User: The target is a DUF4188 domain-containing protein, with this sequence: MTKIIEERMSAQIEGDFVVFLIGMRINVWWKVHKWLPVALAMMRMQKELRTLPIEQTGCLATRAGSPSVTIQYWRSFDHLEAYARDTAKQHMPAWKAFNKAAKSARKDVGIWHETFLVSDGQYDTLYSAMPLDGLGKASTTVPASGHMNTARGRVTGEDQ

The starting minibinder is: MSKKEMIKLLTKARRLLEDFIDEVEEDLRESDDDDDRDDLREILSTARGMLEFVESMLARLQS

Folding the sequences together gives this model.
Amino acid sequence: MTKIIEERMSAQIEGDFVVFLIGMRINVWWKVHKWLPVALAMMRMQKELRTLPIEQTGCLATRAGSPSVTIQYWRSFDHLEAYARDTAKQHMPAWKAFNKAAKSARKDVGIWHETFLVSDGQYDTLYSAMPLDGLGKASTTVPASGHMNTARGRVTGEDQ
Amino acid sequence: MSKKEMIKLLTKARRLLEDFIDEVEEDLRESDDDDDRDDLREILSTARGMLEFVESMLARLQS
Repeated sequence: MTKIIEERMSAQIEGDFVVFLIGMRINVWWKVHKWLPVALAMMRMQKELRTLPIEQTGCLATRAGSPSVTIQYWRSFDHLEAYARDTAKQHMPAWKAFNKAAKSARKDVGIWHETFLVSDGQYDTLYSAMPLDGLGKASTTVPASGHMNTARGRVTGEDQ
Repeated sequence: MSKKEMIKLLTKARRLLEDFIDEVEEDLRESDDDDDRDDLREILSTARGMLEFVESMLARLQS
């Protein structure tokens, strides 16, 4: 069962990391045979990344942003690129399957993704009465007290 | 596309989603890791939302 951490918590992750948003847009809603394979491939990608070891993929965590958006937290851009290119040949077929489905859908389905390279310390998180989620699941969490009590304190490391 | 053709495609979509949901539910029953179970529940929630959408479309076409 999902554990709720009632204390105000903030994520701490060592070093640089990458946030990857990937999504789809149904451009022609009645062509279900075009967009459903893409949607299923996205969900299979999330399932694949959840089940493979972090040391194999470098994917620290995933979460659903909405039905059409998945958020992935990666150790590094190199890990994300290796997954997308399957250069390590680690039995990670979901990215290829997604690309195949997207190509078959042509203009009937829009595909987008956004990649953010985050430098050490250049983030802020707060979780109150939340289970481990997002960056907090990708890393460790600490109580948001002292300099951690405000967003600026969490980013700068300075008491306010 | 005709109403009949759309109903046929949506019925296939419903079956595909139902099959995927069954697969994830089986994984959930077999999982003993709380973090994996939470991840599977997120996937399941998304798939159920899509199924609801497809069923809503079918209901409108068959009413």

All structures and outcomes discussed here are computed predictions rather than measurements.

In the first step, does changing the binder's phenylalanine 20 to tryptophan strengthen or weaken the complex?

Advisor: It is predicted to weaken it greatly. Phe20, on the binder's first helix, rests against the target's Leu40, Met43 and Arg44. With tryptophan, no reliable binding arrangement emerges, which suggests that the larger ring does not fit this patch. Phe20 stays.

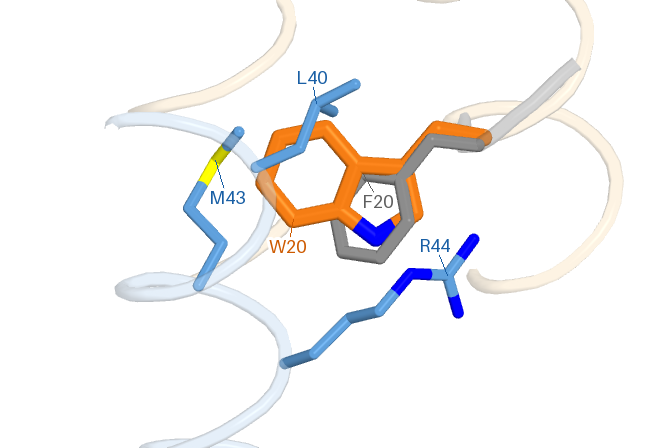
Phenylalanine 20 to tryptophan, overlaid on the earlier pose, with the old side chain gray, the new one orange, and target Leu40, Met43 and Arg44 blue. Dashes in these pictures mark polar contacts in a single prediction; only those that persist from model to model count as bonds in the text.

User: Is binding diminished in the alanine 47 to glutamine variant?

Advisor: Yes, predicted binding is greatly diminished. Ala47, on the binder's second helix, lies against target Met43, and the variant cannot be placed with confidence. A spot that suits a methyl group probably has little room for a long polar side chain, so alanine remains.

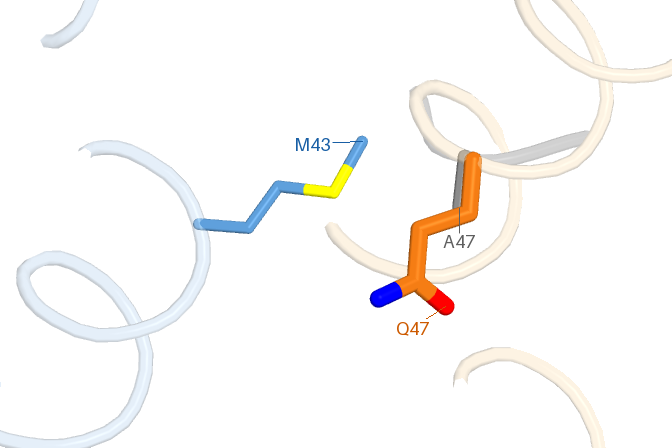
Alanine 47 to glutamine, with target Met43.

User: Were the binder to carry aspartate 27 to glutamate, how would it fare against the parent sequence, the best design so far?

Advisor: Likely on par with it. Asp27, on the first helix, forms a salt bridge with target Lys47. The longer glutamate keeps that bridge, lies along the lysine and also pairs with target Arg50. Other contacts come and go, with binder Asp39 no longer resting on that arginine, so the changes may cancel. The substitution is not kept.

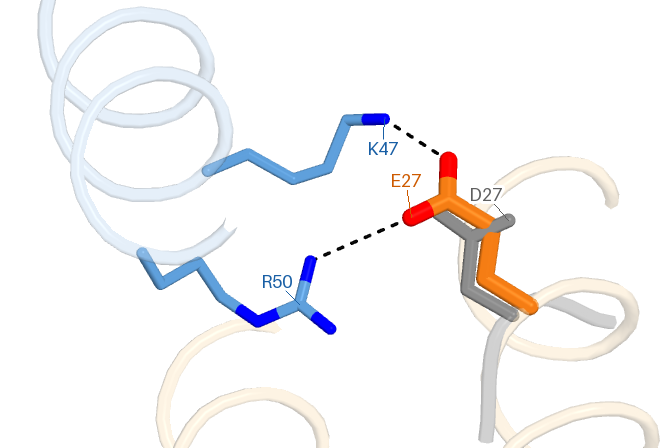
Aspartate 27 to glutamate, with target Lys47 and Arg50.

User: Is the isoleucine 43 to glutamine variant going to bind worse?

Advisor: No, it is predicted to bind better. Ile43, on the second helix, leans on target Gln46 and Lys47. Glutamine instead sits against target Met43 and hydrogen-bonds to its backbone, which isoleucine's side chain cannot do. Farther along, binder Met50, Phe53 and Met57 gain contact with target Trp35, Trp29 and Trp30, respectively. These gains apparently outweigh some lost polar contacts, including the salt bridge from binder Glu23 to target Lys47. This variant becomes the parent sequence.

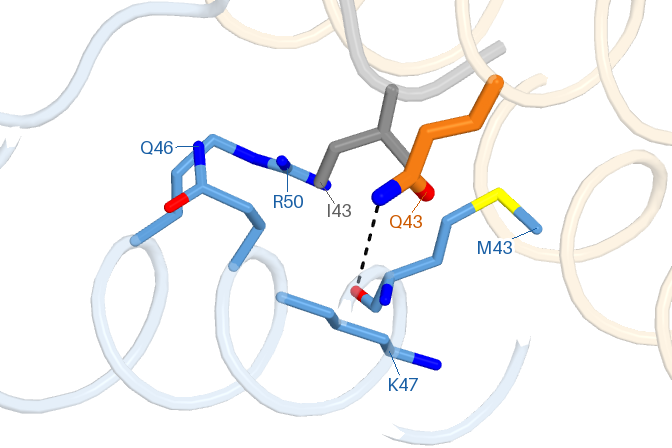
Isoleucine 43 to glutamine, with target Met43, Gln46, Lys47 and Arg50.

User: Does valine 54 to alanine help or hurt?

Advisor: It hurts badly in the prediction. Val54, on the second helix, only grazes target Val32, yet the alanine variant has no dependable placement. So slight a contact does not explain the loss; valine may instead support the packing between the binder's own helices. It is retained.

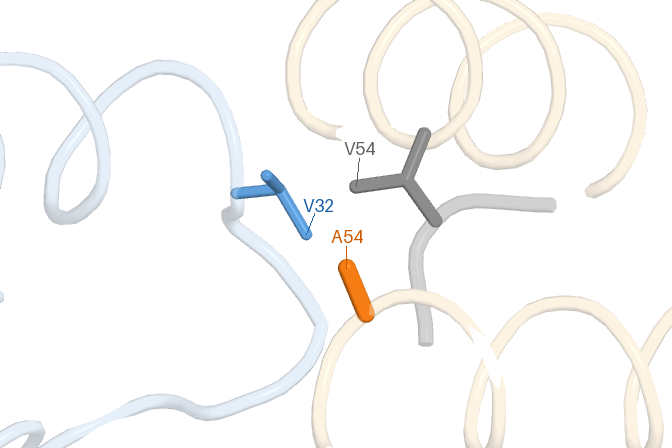
Valine 54 to alanine, with target Val32.

User: Does phenylalanine 20 to isoleucine weaken or strengthen binding?

Advisor: It sharply weakens predicted binding. The ring's fit against target Leu40, Met43 and Arg44 gives way to an uncertain pose. Isoleucine is hydrophobic too, but shorter and branched, so shape seems to matter here as well. The parent sequence stands.

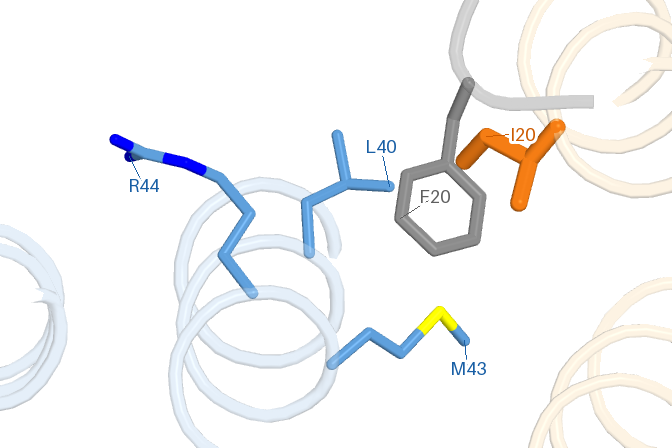
Phenylalanine 20 to isoleucine, with target Leu40, Met43 and Arg44.

User: Does leucine 40 to methionine strengthen or weaken the complex?

Advisor: It is predicted to do neither. Leu40, on the second helix, just brushes target Arg50, while flexible methionine settles against it. However, binder Asp36 and Asp39 lose their salt bridges to that arginine, so the new packing may merely replace what is lost. Leucine stays.

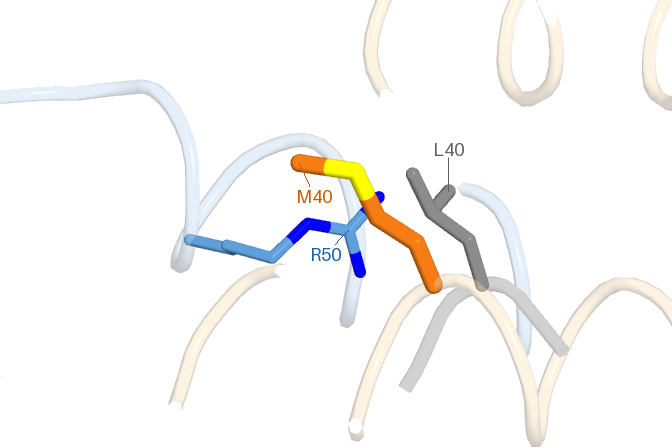
Leucine 40 to methionine, with target Arg50.

User: Is binding diminished in the aspartate 36 to asparagine variant?

Advisor: No, predicted binding is enhanced. On the second helix, Asp36's salt bridge with target Arg50 becomes a hydrogen bond from the neutral amide. That exchange alone does not explain a gain, though removing a charge from a very acidic stretch of the binder might ease local repulsion. Asn36 joins Gln43 in the parent sequence.

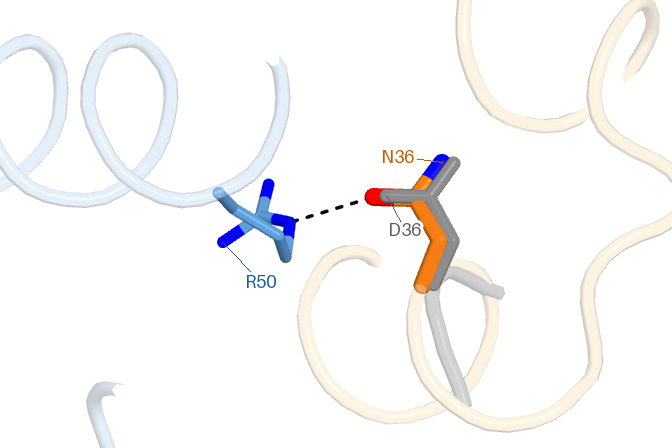
Aspartate 36 to asparagine, with target Arg50.

User: Were the binder to carry methionine 50 to tyrosine, how would it fare?

Advisor: Likely worse than the parent sequence. Met50, on the second helix, nestles against target Trp35 and Met43. Tyrosine keeps those partners and adds target Ala39, so the contacts give no clear reason for the decline. A rigid ring with a hydroxyl may suit this nonpolar surface less well than pliable methionine, which is kept.

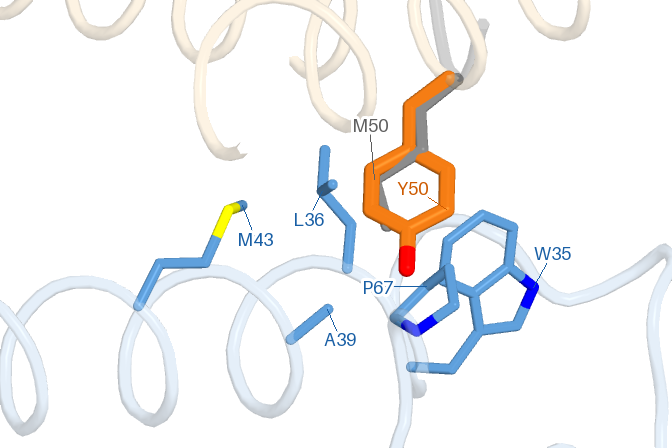
Methionine 50 to tyrosine, with target Trp35, Leu36, Ala39, Met43 and Pro67.

User: Is the valine 24 to threonine variant going to bind worse?

Advisor: No, it is expected to bind better. Val24, on the first helix, has no consistent contact with the target. Threonine is similar in shape but carries a hydroxyl, and it both hydrogen-bonds to target Lys47 and rests against it. Binder Phe20, Leu40 and Gln43 also gain contact with that lysine, suggesting that holding its charged tip lets them gather around its hydrocarbon stem. Thr24 is carried forward.

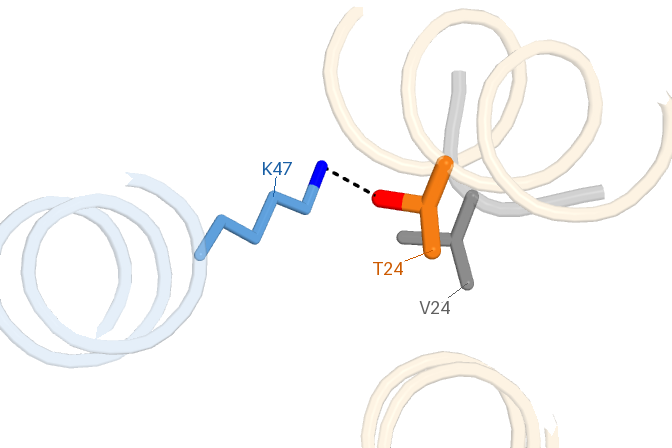
Valine 24 to threonine, with target Lys47.

User: Does leucine 16 to phenylalanine help or hurt?

Advisor: It is predicted to hurt a great deal. In the parent sequence, Leu16 on the first helix lightly touches target Leu36 and Leu40. Phenylalanine reaches target Leu40, Met43 and Arg44, the patch used by binder Phe20. The binder shifts, and its Leu10, Leu17 and Phe20 lose target Val32, Leu36 and Leu40, respectively, though other contacts form. The rings probably compete for the same surface, and the substitution is dropped.

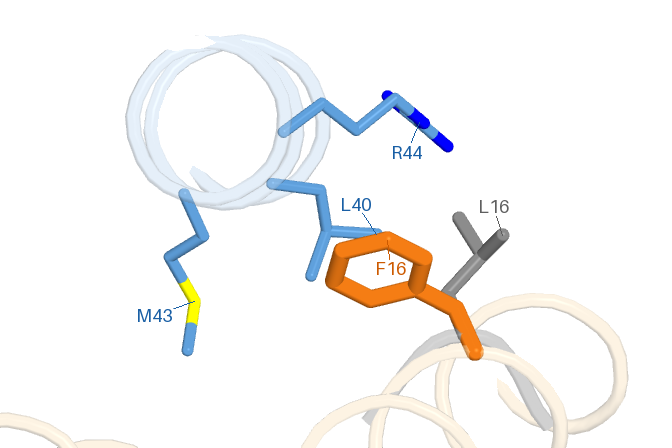
Leucine 16 to phenylalanine, with the old binder overlaid on the new pose beside target Leu40, Met43 and Arg44.

User: Does alanine 13 to arginine weaken or strengthen binding?

Advisor: It weakens modelled binding. Ala13, on the first helix, skims target Val32 and Leu36. Arginine hydrogen-bonds to the backbone of target His33 and lies against His33, Leu36 and Pro37. Meanwhile, binder Thr24, Leu40 and Gln43 lose their packing around target Lys47, so the local gain seems to cost more valuable contacts elsewhere. Alanine stays.

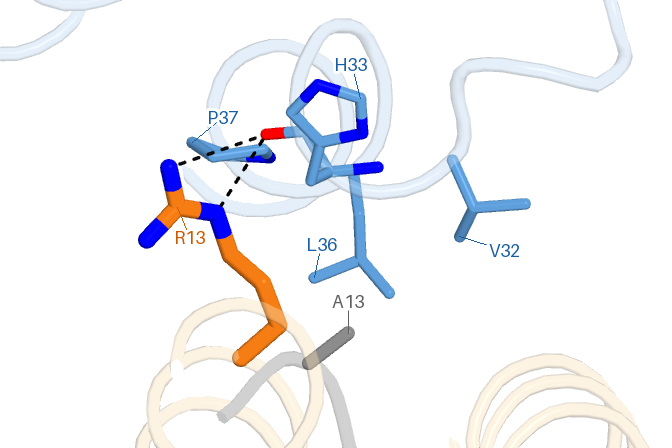
Alanine 13 to arginine, with target Val32, His33, Leu36 and Pro37.

User: Does changing asparagine 36 back to aspartate strengthen or weaken the complex?

Advisor: Neither, by the prediction. The hydrogen bond to target Arg50 becomes a salt bridge again. Asparagine's earlier advantage does not show now that binder Thr24 is present, so it may be modest or depend on context, and charge relief is a doubtful explanation. The parent sequence keeps Asn36.

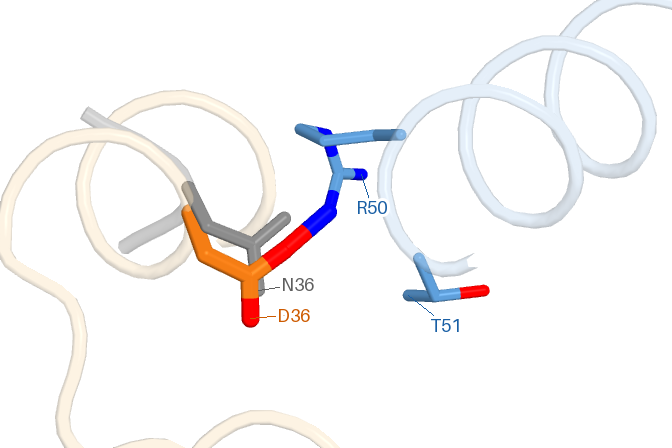
Asparagine 36 to aspartate, with target Arg50 and Thr51.

User: Is binding diminished in the glutamine 43 to arginine variant?

Advisor: Yes, predicted binding falls steeply. Gln43 hydrogen-bonds to the backbone of target Met43 and fits against Met43 and Lys47, whereas arginine leaves no convincing pose. Its extra length and positive charge are probably unwelcome near target Lys47 and Arg50. Glutamine remains.

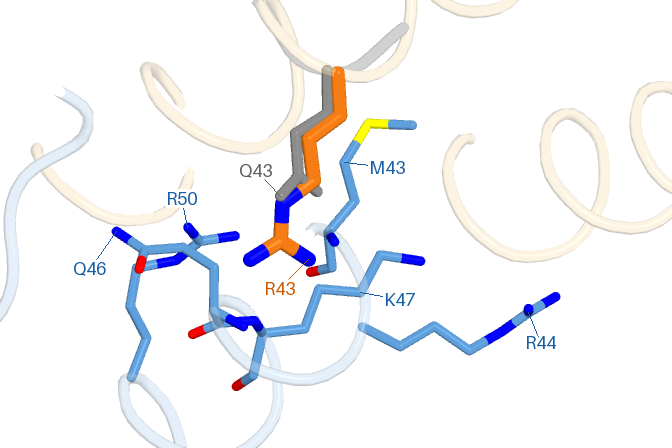
Glutamine 43 to arginine, overlaid on the earlier pose, with target Met43, Arg44, Gln46, Lys47 and Arg50.

User: Were the binder to carry aspartate 35 to proline, how would it fare?

Advisor: Likely worse than the parent sequence. Either residue, near the start of the second helix, contacts target Lys137. With proline, nearby binder residues gain contacts, but binder Phe20 and Thr24 lose hold of target Lys47, hydrogen bond included. Proline's constrained backbone may alter how the helices sit, and it is not adopted.

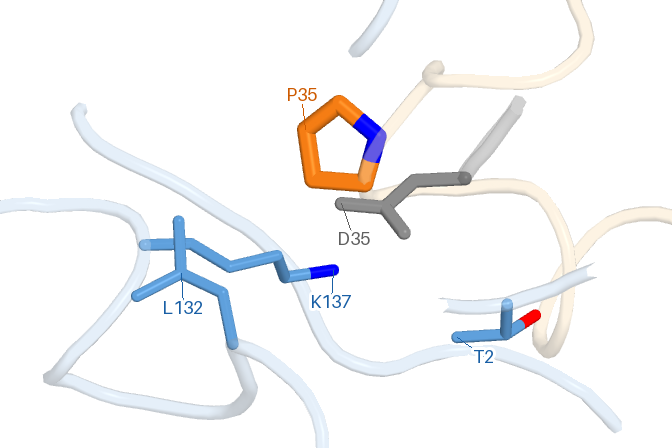
Aspartate 35 to proline, with target Thr2, Leu132 and Lys137.

User: Is the glutamine 43 to asparagine variant going to bind worse?

Advisor: Yes, it is predicted to bind far worse. Asparagine offers the same amide on a shorter arm, loses the backbone hydrogen bond to target Met43, and only grazes target Met43, Lys47 and Arg50. Binder Phe20 and Thr24 also let go of that lysine. Reach appears essential, and a salt bridge regained between binder Asp39 and target Lys137 does not compensate. Gln43 stays.

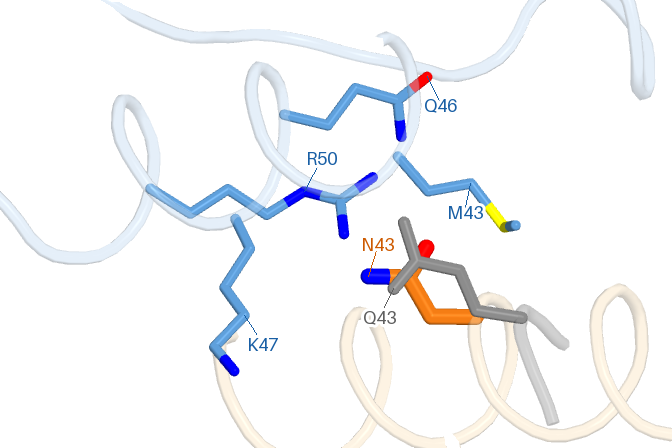
Glutamine 43 to asparagine, with target Met43, Gln46, Lys47 and Arg50.

User: Does phenylalanine 20 to alanine help or hurt?

Advisor: It hurts computed binding severely. By this step, Phe20 spans target Leu40, Met43, Arg44 and Lys47, and without the ring the binder finds no trustworthy position. A methyl group presumably leaves that surface uncovered. Phenylalanine is retained.

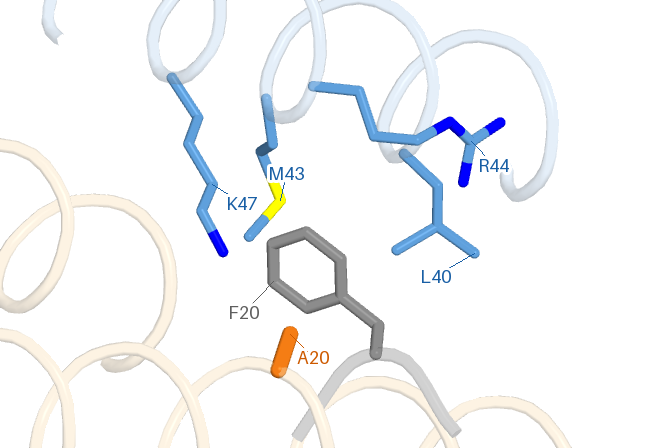
Phenylalanine 20 to alanine, with target Leu40, Met43, Arg44 and Lys47.

User: Does aspartate 35 to alanine weaken or strengthen binding?

Advisor: Neither; predicted binding is steady. Asp35 rests on target Lys137, while alanine makes only faint contact with target Arg50 and Lys137. The acidic side chain therefore seems dispensable, which points to backbone geometry as proline's problem here. The parent sequence is unchanged.

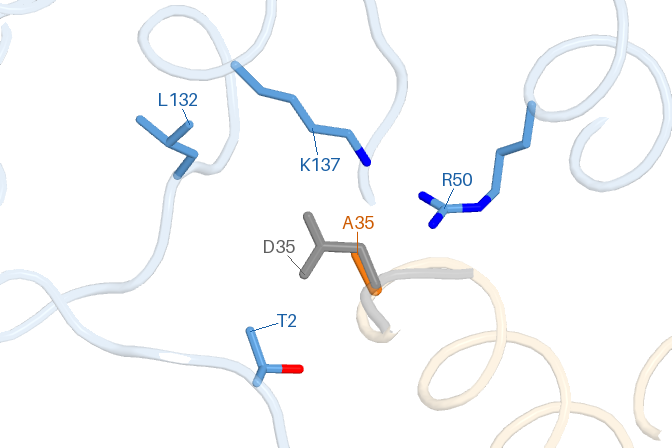
Aspartate 35 to alanine, with target Thr2, Arg50, Leu132 and Lys137.

User: Does glutamine 43 to serine strengthen or weaken the complex?

Advisor: It is predicted to weaken it. Serine scarcely reaches target Met43 and lacks glutamine's hydrogen bond to that backbone, while binder Thr24 loses its packing against target Lys47. This again suggests a need for reach, although length alone does not explain why serine costs less than asparagine. Glutamine is kept.

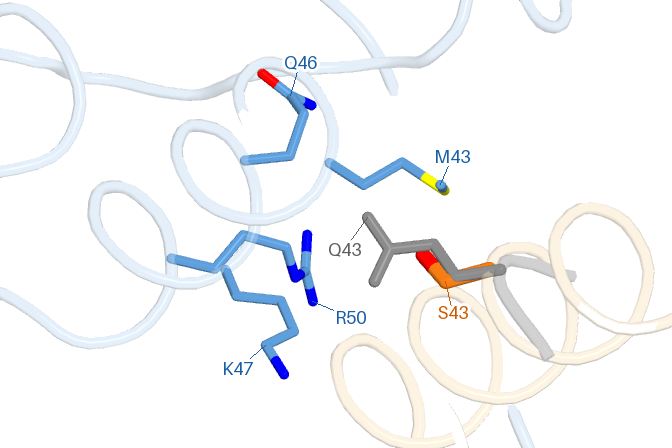
Glutamine 43 to serine, with target Met43, Gln46, Lys47 and Arg50.

User: Which design comes out best overall?

Advisor: The one combining isoleucine 43 to glutamine, aspartate 36 to asparagine and valine 24 to threonine. It is predicted to be far better than the starting design, with a confidently modelled interface.

Its sequence is: MSKKEMIKLLTKARRLLEDFIDETEEDLRESDDDDNRDDLREQLSTARGMLEFVESMLARLQS

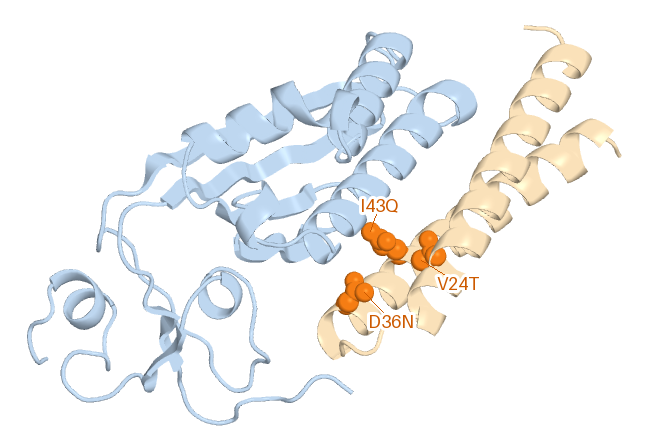
The whole final complex, with the target pale blue, the binder pale orange, and side chains that differ from the start as orange spheres.

User: What does this target want from a binder?

Advisor: The predictions favor a close fit around target Met43 and Lys47. On the binder, that means phenylalanine at 20, where larger, branched and smaller replacements all fare far worse; glutamine at 43, neutral and long enough to hydrogen-bond to the target backbone; and threonine at 24, whose hydroxyl holds the lysine.

Nonpolar contacts extend the interface. Binder Leu9, Leu10 and Leu17 meet target His33, Val32 and Leu36, while binder Met50, Phe53 and Met57 cover the patch containing target Trp29, Trp30 and Trp35. Binder Glu23, Asp27 and Asp39 pair with target Arg44, Lys47 and Arg50. Parts of this polar region appear more forgiving: binder position 27 accepts either acid, 35 accepts alanine, and 36 accepts asparagine or aspartate once Thr24 is present.

The predictions disfavor the bulkier residues tried at binder positions 13, 16, 47 and 50, a shorter or positively charged side chain at 43, proline at 35, and trimming Val54 to alanine. They also suggest that new contacts are a poor bargain when they displace binder Phe20 or loosen the cluster around target Lys47.